An aspartate on one of the target's helices marked this site, with a second aspartate a turn away and a patch of leucine, alanine and glycine alongside. The target was an XRE-family helix-turn-helix transcriptional regulator from Selenomonas, or possibly one domain of it. All structures and binding effects described here were computed, not measured.

Target sequence: MTELSKNLQHIRAARGLRQQDVADGLGINRATYANYEAGQRSPNHVMLMKLAALFQVHVDDLLGFRPDESHLLPEEISLLERFRRLPVAKRAFFSRWVDFELQDNPNIDKKEPPFSSK

Starting nanobody: EVQLVESGGGLVQAGGSLRLSCAASGSISRFLAQRWYRQAPGKQRELVASIHMFGDTDYVDSVKGRFTISRDNAENTLYLQMNSLKPEDTAVYYCWDSRIGRSAESYWGQGTQVTVSS

Computed backbone of the complex, before any changes:
């Protein structure tokens, strides 16, 4: 059982689809689709994209591949986590404070080049 | 709820052509597959042609090369172009539609009569 085969089964069931329904959409026979869910056959990349489109999910959802989607620095992640724990009124206050600071200093935070070491 | 309305049937001489239409209304859900079936008097309903979500088509051997299934996505209409008609093509033709709503759902049209005289 692969991550893909488990995810295919769960996503199909959550949408109330039979294996035959998915096979009908793909234009393949049900046994072929059943083998994808059993992990006995792997869909090629074209079939994988069709499955993602049929289920309206991203390909990485099917594969169980969750790369770090954030290009945020660790300190930015930490700030967002703390911000999310604030009550809504305090989030609004914080946002206005940021706006005031940006008004006074439009050229904020140019990063310095990294040091050349070793 | 989807309603399917067939049209384009009629009486034609052997060797002639007809084009059947099946207009789908009342739904914004995505189709999985659409098919034409036919039923001759005293016979079981049989599959004639299918078109699948991603454009692949299939035909029963007796109509290959003579019939073409197609779709107009903008008009949500399914077609069957029938050329080189034979008396054995005489039947009531039904469209069938499978789609993703809350779950997989399928619908039948009311049928249109095709009569091919020798």
């Amino acid at each position: 059982m692969t991550e893909l085969s488990k995810n295919l089964q769960h996503i199909r069931a959550a949408r109330g689809l039979r294996q035959q329904d998915v096979a009908d959409g793909l234009g393949i026979n049900r046994a072929t689709y059943a083998n994808y869910e059993a992990g006995q056959r792997s869909p090629n990349h074209v079939m994988l994209m069709k499955l993602a489109a049929l289920f309206q999910v991203h390909v990485d959802d099917l594969l169980g591949f969750r790369p770090d989607e954030s290009h945020l620095l660790p300190e930015e992640i930490s700030l967002l986590e703390r911000f999310r724990r604030l009550p809504v009124a305090k989030r609004a206050f914080f946002s206005r404070w940021v706006d005031f600071e940006l008004q006074d200093n439009p050229n904020i935070d140019k990063k310095e080049p990294p040091f050349s070491s070793k | 709820e989807v309603q399917l309305v067939e049209s384009g049937g009629g009486l034609v001489q052997a060797g002639g052509s007809l084009r059947l239409s099946c207009a789908a209304s009342g739904s914004i859900s995505r189709f999985l597959a659409q098919r034409w079936y036919r039923q001759a008097p005293g016979k079981q309903r049989e599959l004639v042609a299918s078109i699948h979500m991603f454009g692949d088509t299939d035909y029963v051997d007796s109509v290959k090369g003579r019939f073409t299934i197609s779709r107009d996505n903008a008009e949500n209409t399914l077609y069957l172009q029938m050329n080189s008609l034979k008396p054995e093509d005489t039947a009531v033709y039904y469209c069938w539609d499978s789609r993703i709503g809350r779950s997989a759902e399928s619908y039948w049209g009311q049928g249109t009569q095709v009569t091919v005289s020798s």

In the starting model, that aspartate, target D24, formed a salt bridge with binder R35, lay against binder A33 and hydrogen bonded through its backbone to binder H52. Binder L32, M53 and F54 covered the patch beside it, while binder R30 reached target L54 and Q56. Each design was compared with the baseline, meaning the best sequence up to that point.

## Design 1: S106E

S106E, in CDR3, left predicted binding essentially unchanged. Neither serine nor glutamate made a lasting contact with the target, so the added charge had no evident partner. The starting sequence remained the baseline.

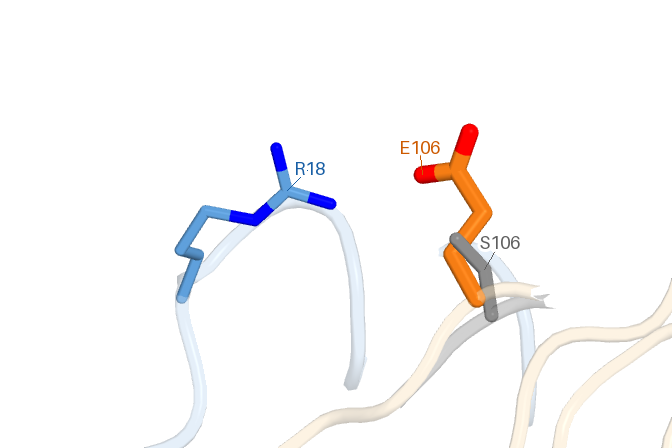
S106E with target R18, showing the old side chain in gray, the new one in orange and the target in blue. Here and below, any dashes link polar atoms that lie close in one sampled model; only those that persist from model to model count as bonds in the text.

## Design 2: H52Y/S98K

H52Y/S98K came out about level in the prediction and was not kept. In CDR2, tyrosine rested against target D24 and G27 but lacked the histidine's hydrogen bond to the D24 backbone. In CDR3, lysine formed salt bridges with target D21 and D24, though it sat near the like charge of target R18. A gain and a loss may have cancelled.

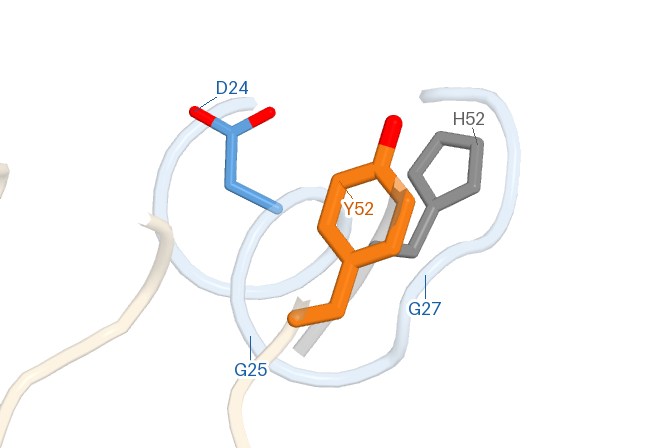
H52Y with target D24, G25 and G27.

## Design 3: R35Y

R35Y, in CDR1, was expected to reduce affinity sharply. The arginine had paired with target D24, and without it the nanobody could not be placed reliably on the target. Tyrosine has no positive charge to offer a carboxylate, so losing that salt bridge was the likely cause.

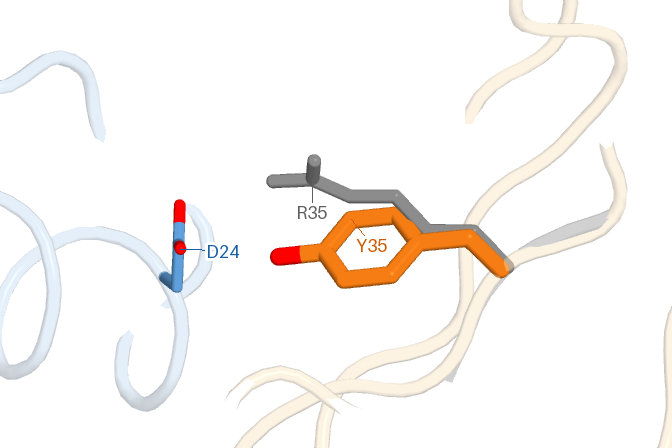
R35Y laid onto the earlier design's pose, with target D24.

## Design 4: S98K

S98K alone came out ahead in the prediction and became the baseline. Serine had only grazed target D21, whereas the longer, positively charged lysine bridged to both D21 and D24. Elsewhere, binder D56 gained a salt bridge with target K50. The result suggested that H52Y had offset the lysine's benefit in design 2.

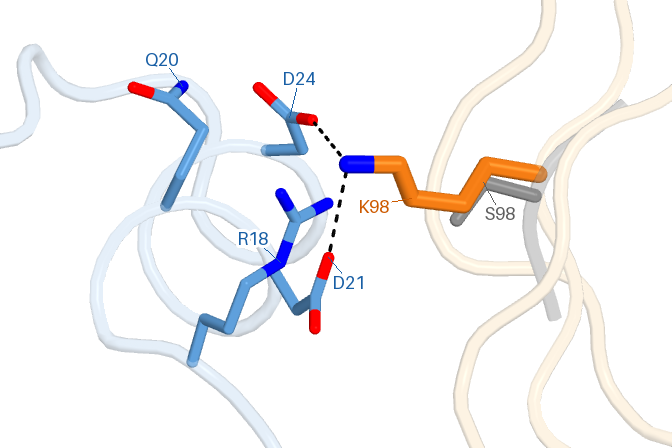
S98K with target R18, Q20, D21 and D24.

## Design 5: L32F/A104S

With L32F/A104S, predicted binding was reduced. The CDR1 phenylalanine kept the leucine's contacts with target D21, G25 and L54 and added L17 and D24. In CDR3, serine hydrogen bonded to target D21, which alanine had simply rested against. These richer contacts did not explain the decline.

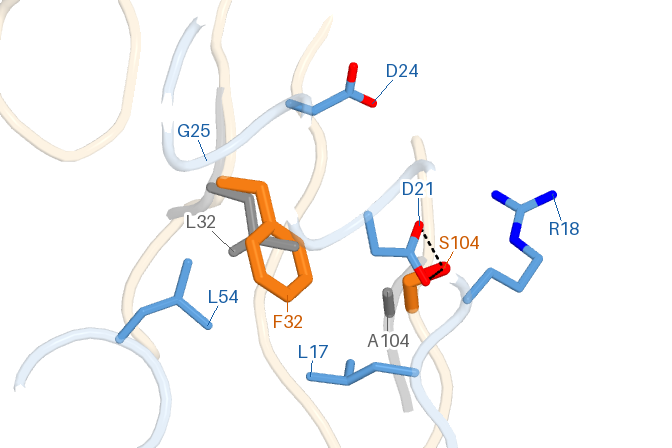
L32F/A104S with target L17, R18, D21, D24, G25 and L54.

## Design 6: R30S/F54L

R30S/F54L fell far behind in the prediction and gave no trustworthy model of the complex. Binder R30, in CDR1, had hydrogen bonded to the backbone of target L54 and leaned on Q56. Binder F54, in CDR2, had nestled among target L26, K50, A53 and L54. Both replacements were smaller and may have left those surfaces uncovered, but their effects could not be separated.

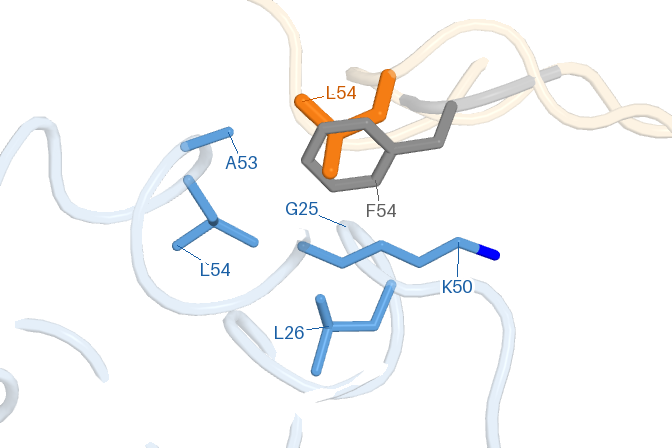
Binder F54L with target G25, L26, K50, A53 and L54.

## Design 7: L32W/F54Y

L32W/F54Y was expected to hurt badly, and its binding mode was too uncertain to read contacts from. Tryptophan may have been too bulky for the leucine's place against target D21, G25 and L54. Tyrosine added a hydroxyl to a ring that had sat in largely nonpolar surroundings. Either could have been responsible.

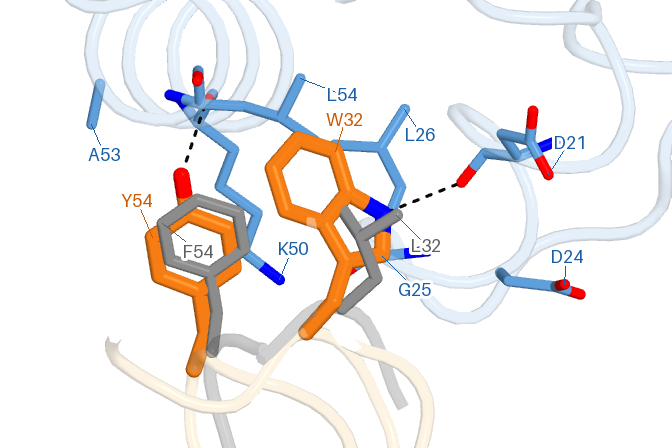
L32W/F54Y with target D21, D24, G25, L26, K50, A53 and L54.

## Design 8: M53N/F54D

M53N/F54D, at adjacent CDR2 positions, greatly reduced predicted binding. Asparagine preserved the methionine's main-chain hydrogen bond to target G25 and its packing against G25 and L54. Aspartate formed a salt bridge with target K50 but gave up the ring's contacts with L26, A53 and L54, and binder H52 lost its hydrogen bond. A new charge pair apparently could not make up for replacing two hydrophobic side chains.

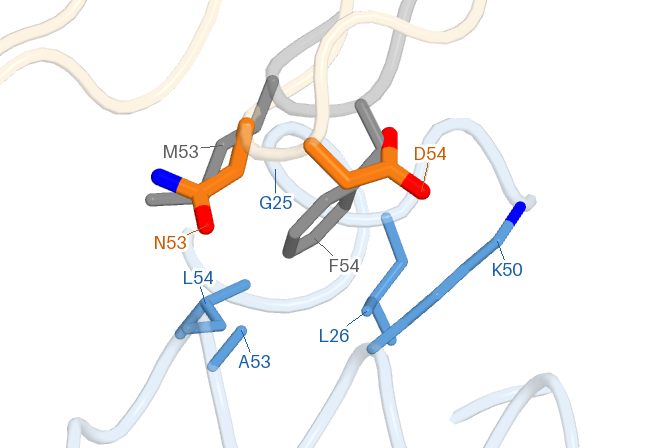
M53N/F54D with target G25, L26, K50, A53 and L54.

## Design 9: R30Y/D56N

R30Y/D56N came out behind in the prediction. Like the arginine, tyrosine bonded to the backbone of target L54 and lay against Q56. In CDR2, the neutral asparagine traded the salt bridge with target K50 for a hydrogen bond to the L26 backbone, while binder F54 lost touch with target L54. Either loss could have contributed.

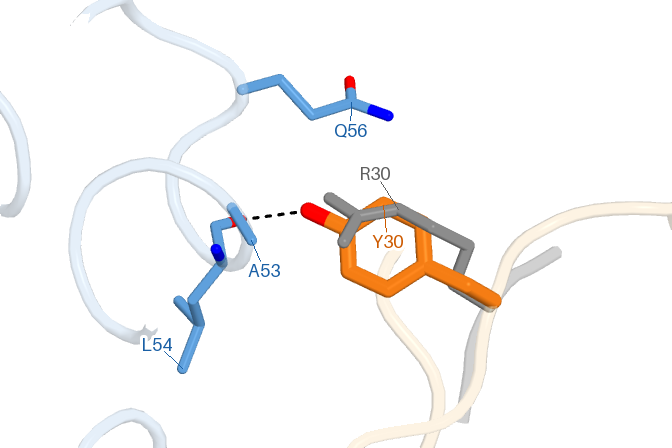
R30Y with target A53, L54 and Q56.

## Design 10: H52D/F54L

H52D/F54L was expected to reduce affinity by a wide margin. Aspartate paired with target K50 in place of the histidine's contacts with D24 and G27, and leucine retained only K50 from the phenylalanine's partners. Binder L32 and A33 lost their packing against the target aspartates, and binder M53 lost its main-chain hydrogen bond. Together with new contacts elsewhere, this suggested a shift into a poorer fit.

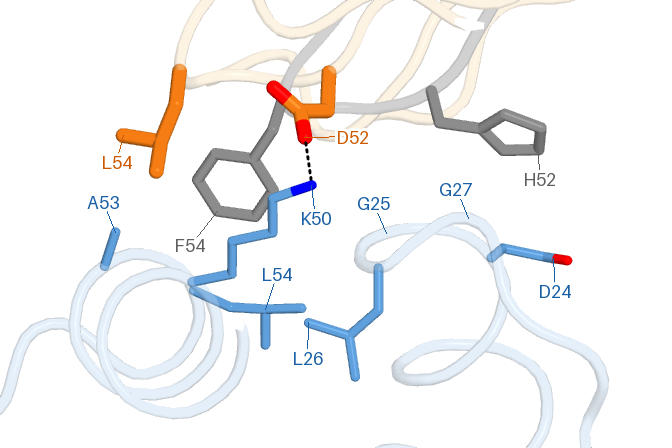
H52D/F54L with target D24, G25, L26, G27, K50, A53 and L54.

## Design 11: G101T/S103G

G101T/S103G improved predicted binding, and both CDR3 substitutions joined S98K in the baseline. Binder position 101 had no stable target contact before or after. At 103, serine had brushed target G16, and glycine brushed R15, G16 and L17. Such faint contacts explained little, although moving a flexible glycine may have favored a better loop shape.

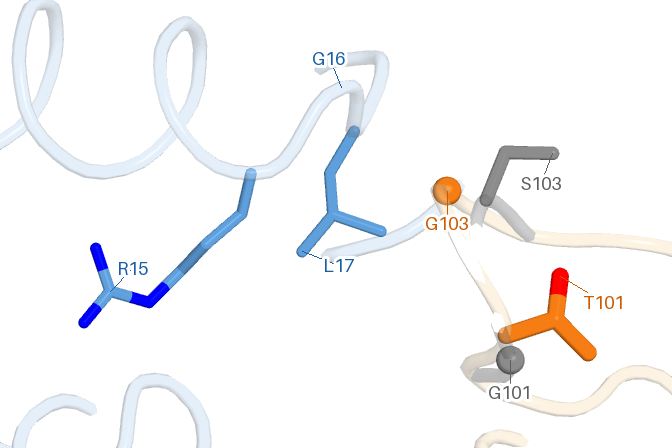
G101T/S103G with target R15, G16 and L17.

## Design 12: M53L/D56A

M53L/D56A was expected to hurt. Leucine reproduced the methionine's backbone bond to target G25 and its packing against G25 and L54, but alanine could not replace the aspartate's salt bridge with target K50. As in design 9, losing that bridge was a plausible cause, though neither design isolated it.

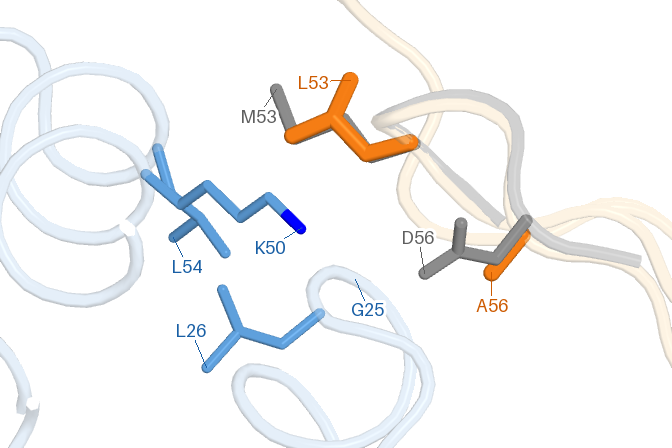
M53L/D56A with target G25, L26, K50 and L54.

## Design 13: F54Y/G103Y

F54Y/G103Y came out far behind in the prediction. Binder Y54 hydrogen bonded to the backbone of target K50 and L54 and still lay against K50 and A53, but it no longer packed against either target leucine. Binder Y103 only skimmed target G16. The cost may have come from poorer hydrophobic packing, from losing the glycine's flexibility, or from both.

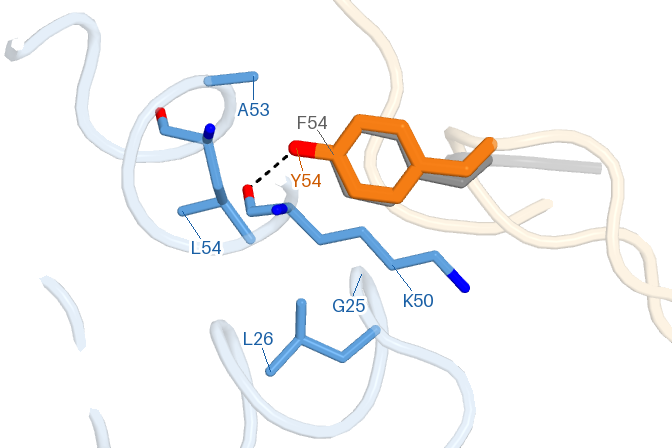
F54Y with target G25, L26, K50, A53 and L54.

## Design 14: K98S

K98S, a return to the starting residue, reduced predicted binding. The salt bridges with target D21 and D24 disappeared, and serine held no steady contact in their place. This mirrored design 4 and implied that attraction to the aspartates outweighed any repulsion from nearby target R18.

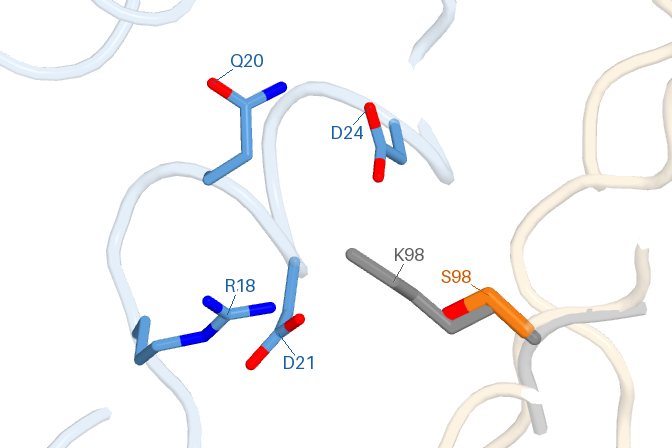
K98S with target R18, Q20, D21 and D24.

## Design 15: F31V/E105T

F31V/E105T was expected to enhance affinity and was carried into the baseline. Neither binder position, 31 in CDR1 or 105 in CDR3, steadily touched the target before or after, but binder R30 gained a hydrogen bond to target Q56. The effect was presumably indirect, perhaps through a resettled CDR1 or less negative charge on a loop facing an acidic patch.

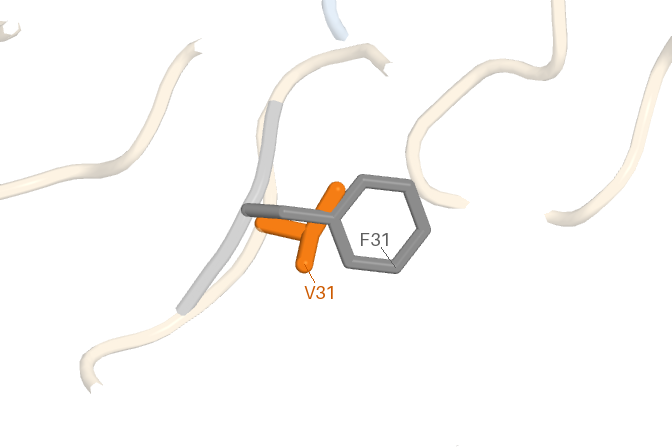
F31V, with no target residue near enough to be drawn.

## Design 16: R35Y/A104F

Predicted binding was much reduced by R35Y/A104F. Tyrosine scarcely reached target D24, the arginine's salt bridge partner, and binder R30 lost its hydrogen bond to target Q56. Phenylalanine kept the alanine's contact with target D21 and added R18, while binder G103 gained a main-chain bond to target R15. Given design 3, the missing arginine probably outweighed those additions.

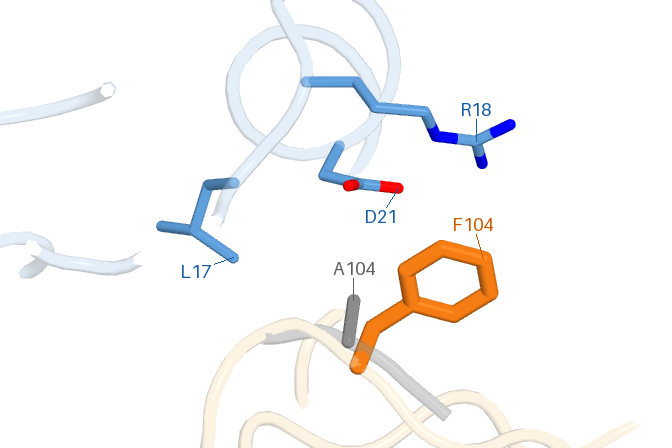
A104F with target L17, R18 and D21.

## Design 17: H52K/R102L

H52K/R102L was expected to hurt severely. Lysine stayed against target G27 but lacked the histidine's hydrogen bond to the D24 backbone. In CDR3, arginine had lightly touched target R15 and G16, and leucine grazed only R15. The lost hydrogen bond was the clearest change, although removing a positive charge from CDR3 may also have mattered.

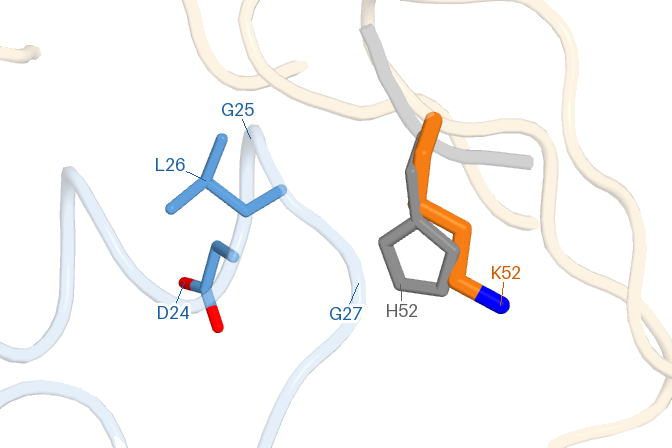
H52K with target D24, G25, L26 and G27.

## Design 18: M53V/G103V

M53V/G103V landed far behind in the prediction, with no dependable placement on the target. Binder M53 had bonded backbone to backbone with target G25, and binder G103 had skimmed target R15 to L17. Valine branches close to the main chain and restricts its shape, which could have disturbed either loop.

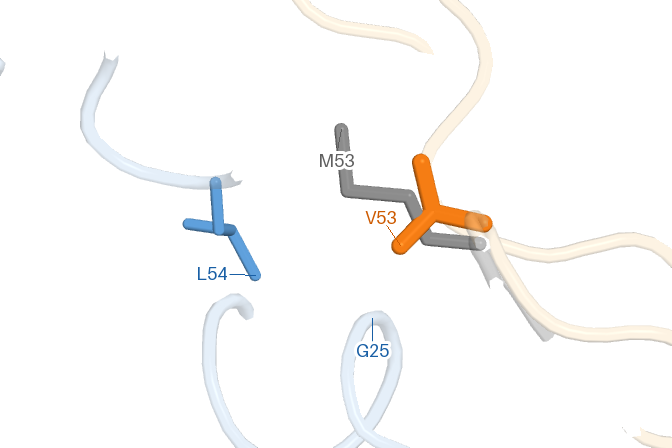
M53V with target G25 and L54.

## Design 19: R35K/F54I

R35K/F54I was expected to reduce affinity greatly. Lysine kept the arginine's charge but made only glancing contact with target D24, with no salt bridge. Isoleucine held on to target K50 and lost L26, A53 and L54, while binder R30 lost hydrogen bonds to target A53 and Q56. Conserving charge and hydrophobicity was apparently not enough without the original reach and shape.

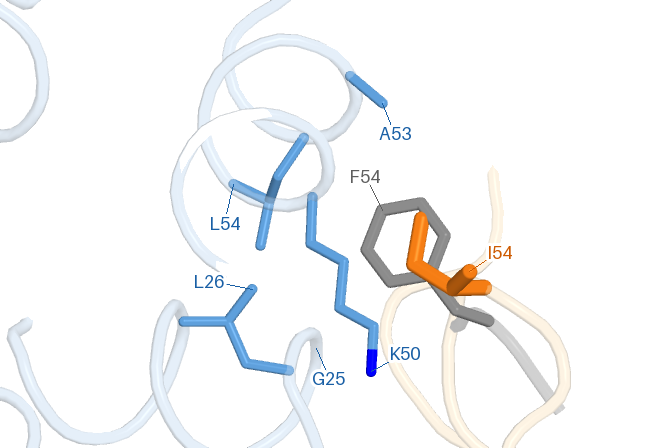
F54I with target G25, L26, K50, A53 and L54.

## The best design and its lessons

The best sequence was design 15, which carried F31V/S98K/G101T/S103G/E105T. It came out far ahead of the start in the prediction, with a confidently modelled interface.

Final nanobody: EVQLVESGGGLVQAGGSLRLSCAASGSISRVLAQRWYRQAPGKQRELVASIHMFGDTDYVDSVKGRFTISRDNAENTLYLQMNSLKPEDTAVYYCWDKRITRGATSYWGQGTQVTVSS

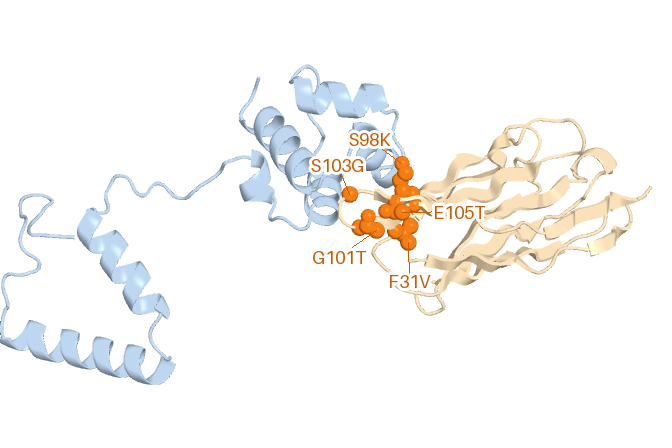
The whole final complex, with the target in pale blue, the binder in pale orange and the side chains that differ from the start as orange spheres.

The predictions favored long, positively charged side chains facing the target's aspartates: arginine at binder 35 for D24, and lysine at binder 98 for both D21 and D24. These were the firmest lessons, because single substitutions tested them. Histidine was preferred at binder 52, where no replacement kept the hydrogen bond to the D24 backbone.

Over the nonpolar patch, the predictions favored phenylalanine at binder 54, flanked by leucine at 32 and methionine at 53, whose main chain bonded to target G25. At the edges, they favored binder D56 opposite target K50, binder R30 against target A53, L54 and Q56, and alanine at binder 104 against target D21. These preferences rested on paired substitutions and were less certain, as were the gains from binder T101 with G103 and V31 with T105, which had little or no target contact.

The changes to avoid, by these predictions, were those that broke a salt bridge or swapped the binder's F54 ring for an aliphatic, charged or hydroxyl-bearing side chain. Extra bulk and extra contacts were no guarantee of a gain. The modelled target preferred a binder that reached both aspartates with positive charge while keeping a plain aromatic ring against its leucines.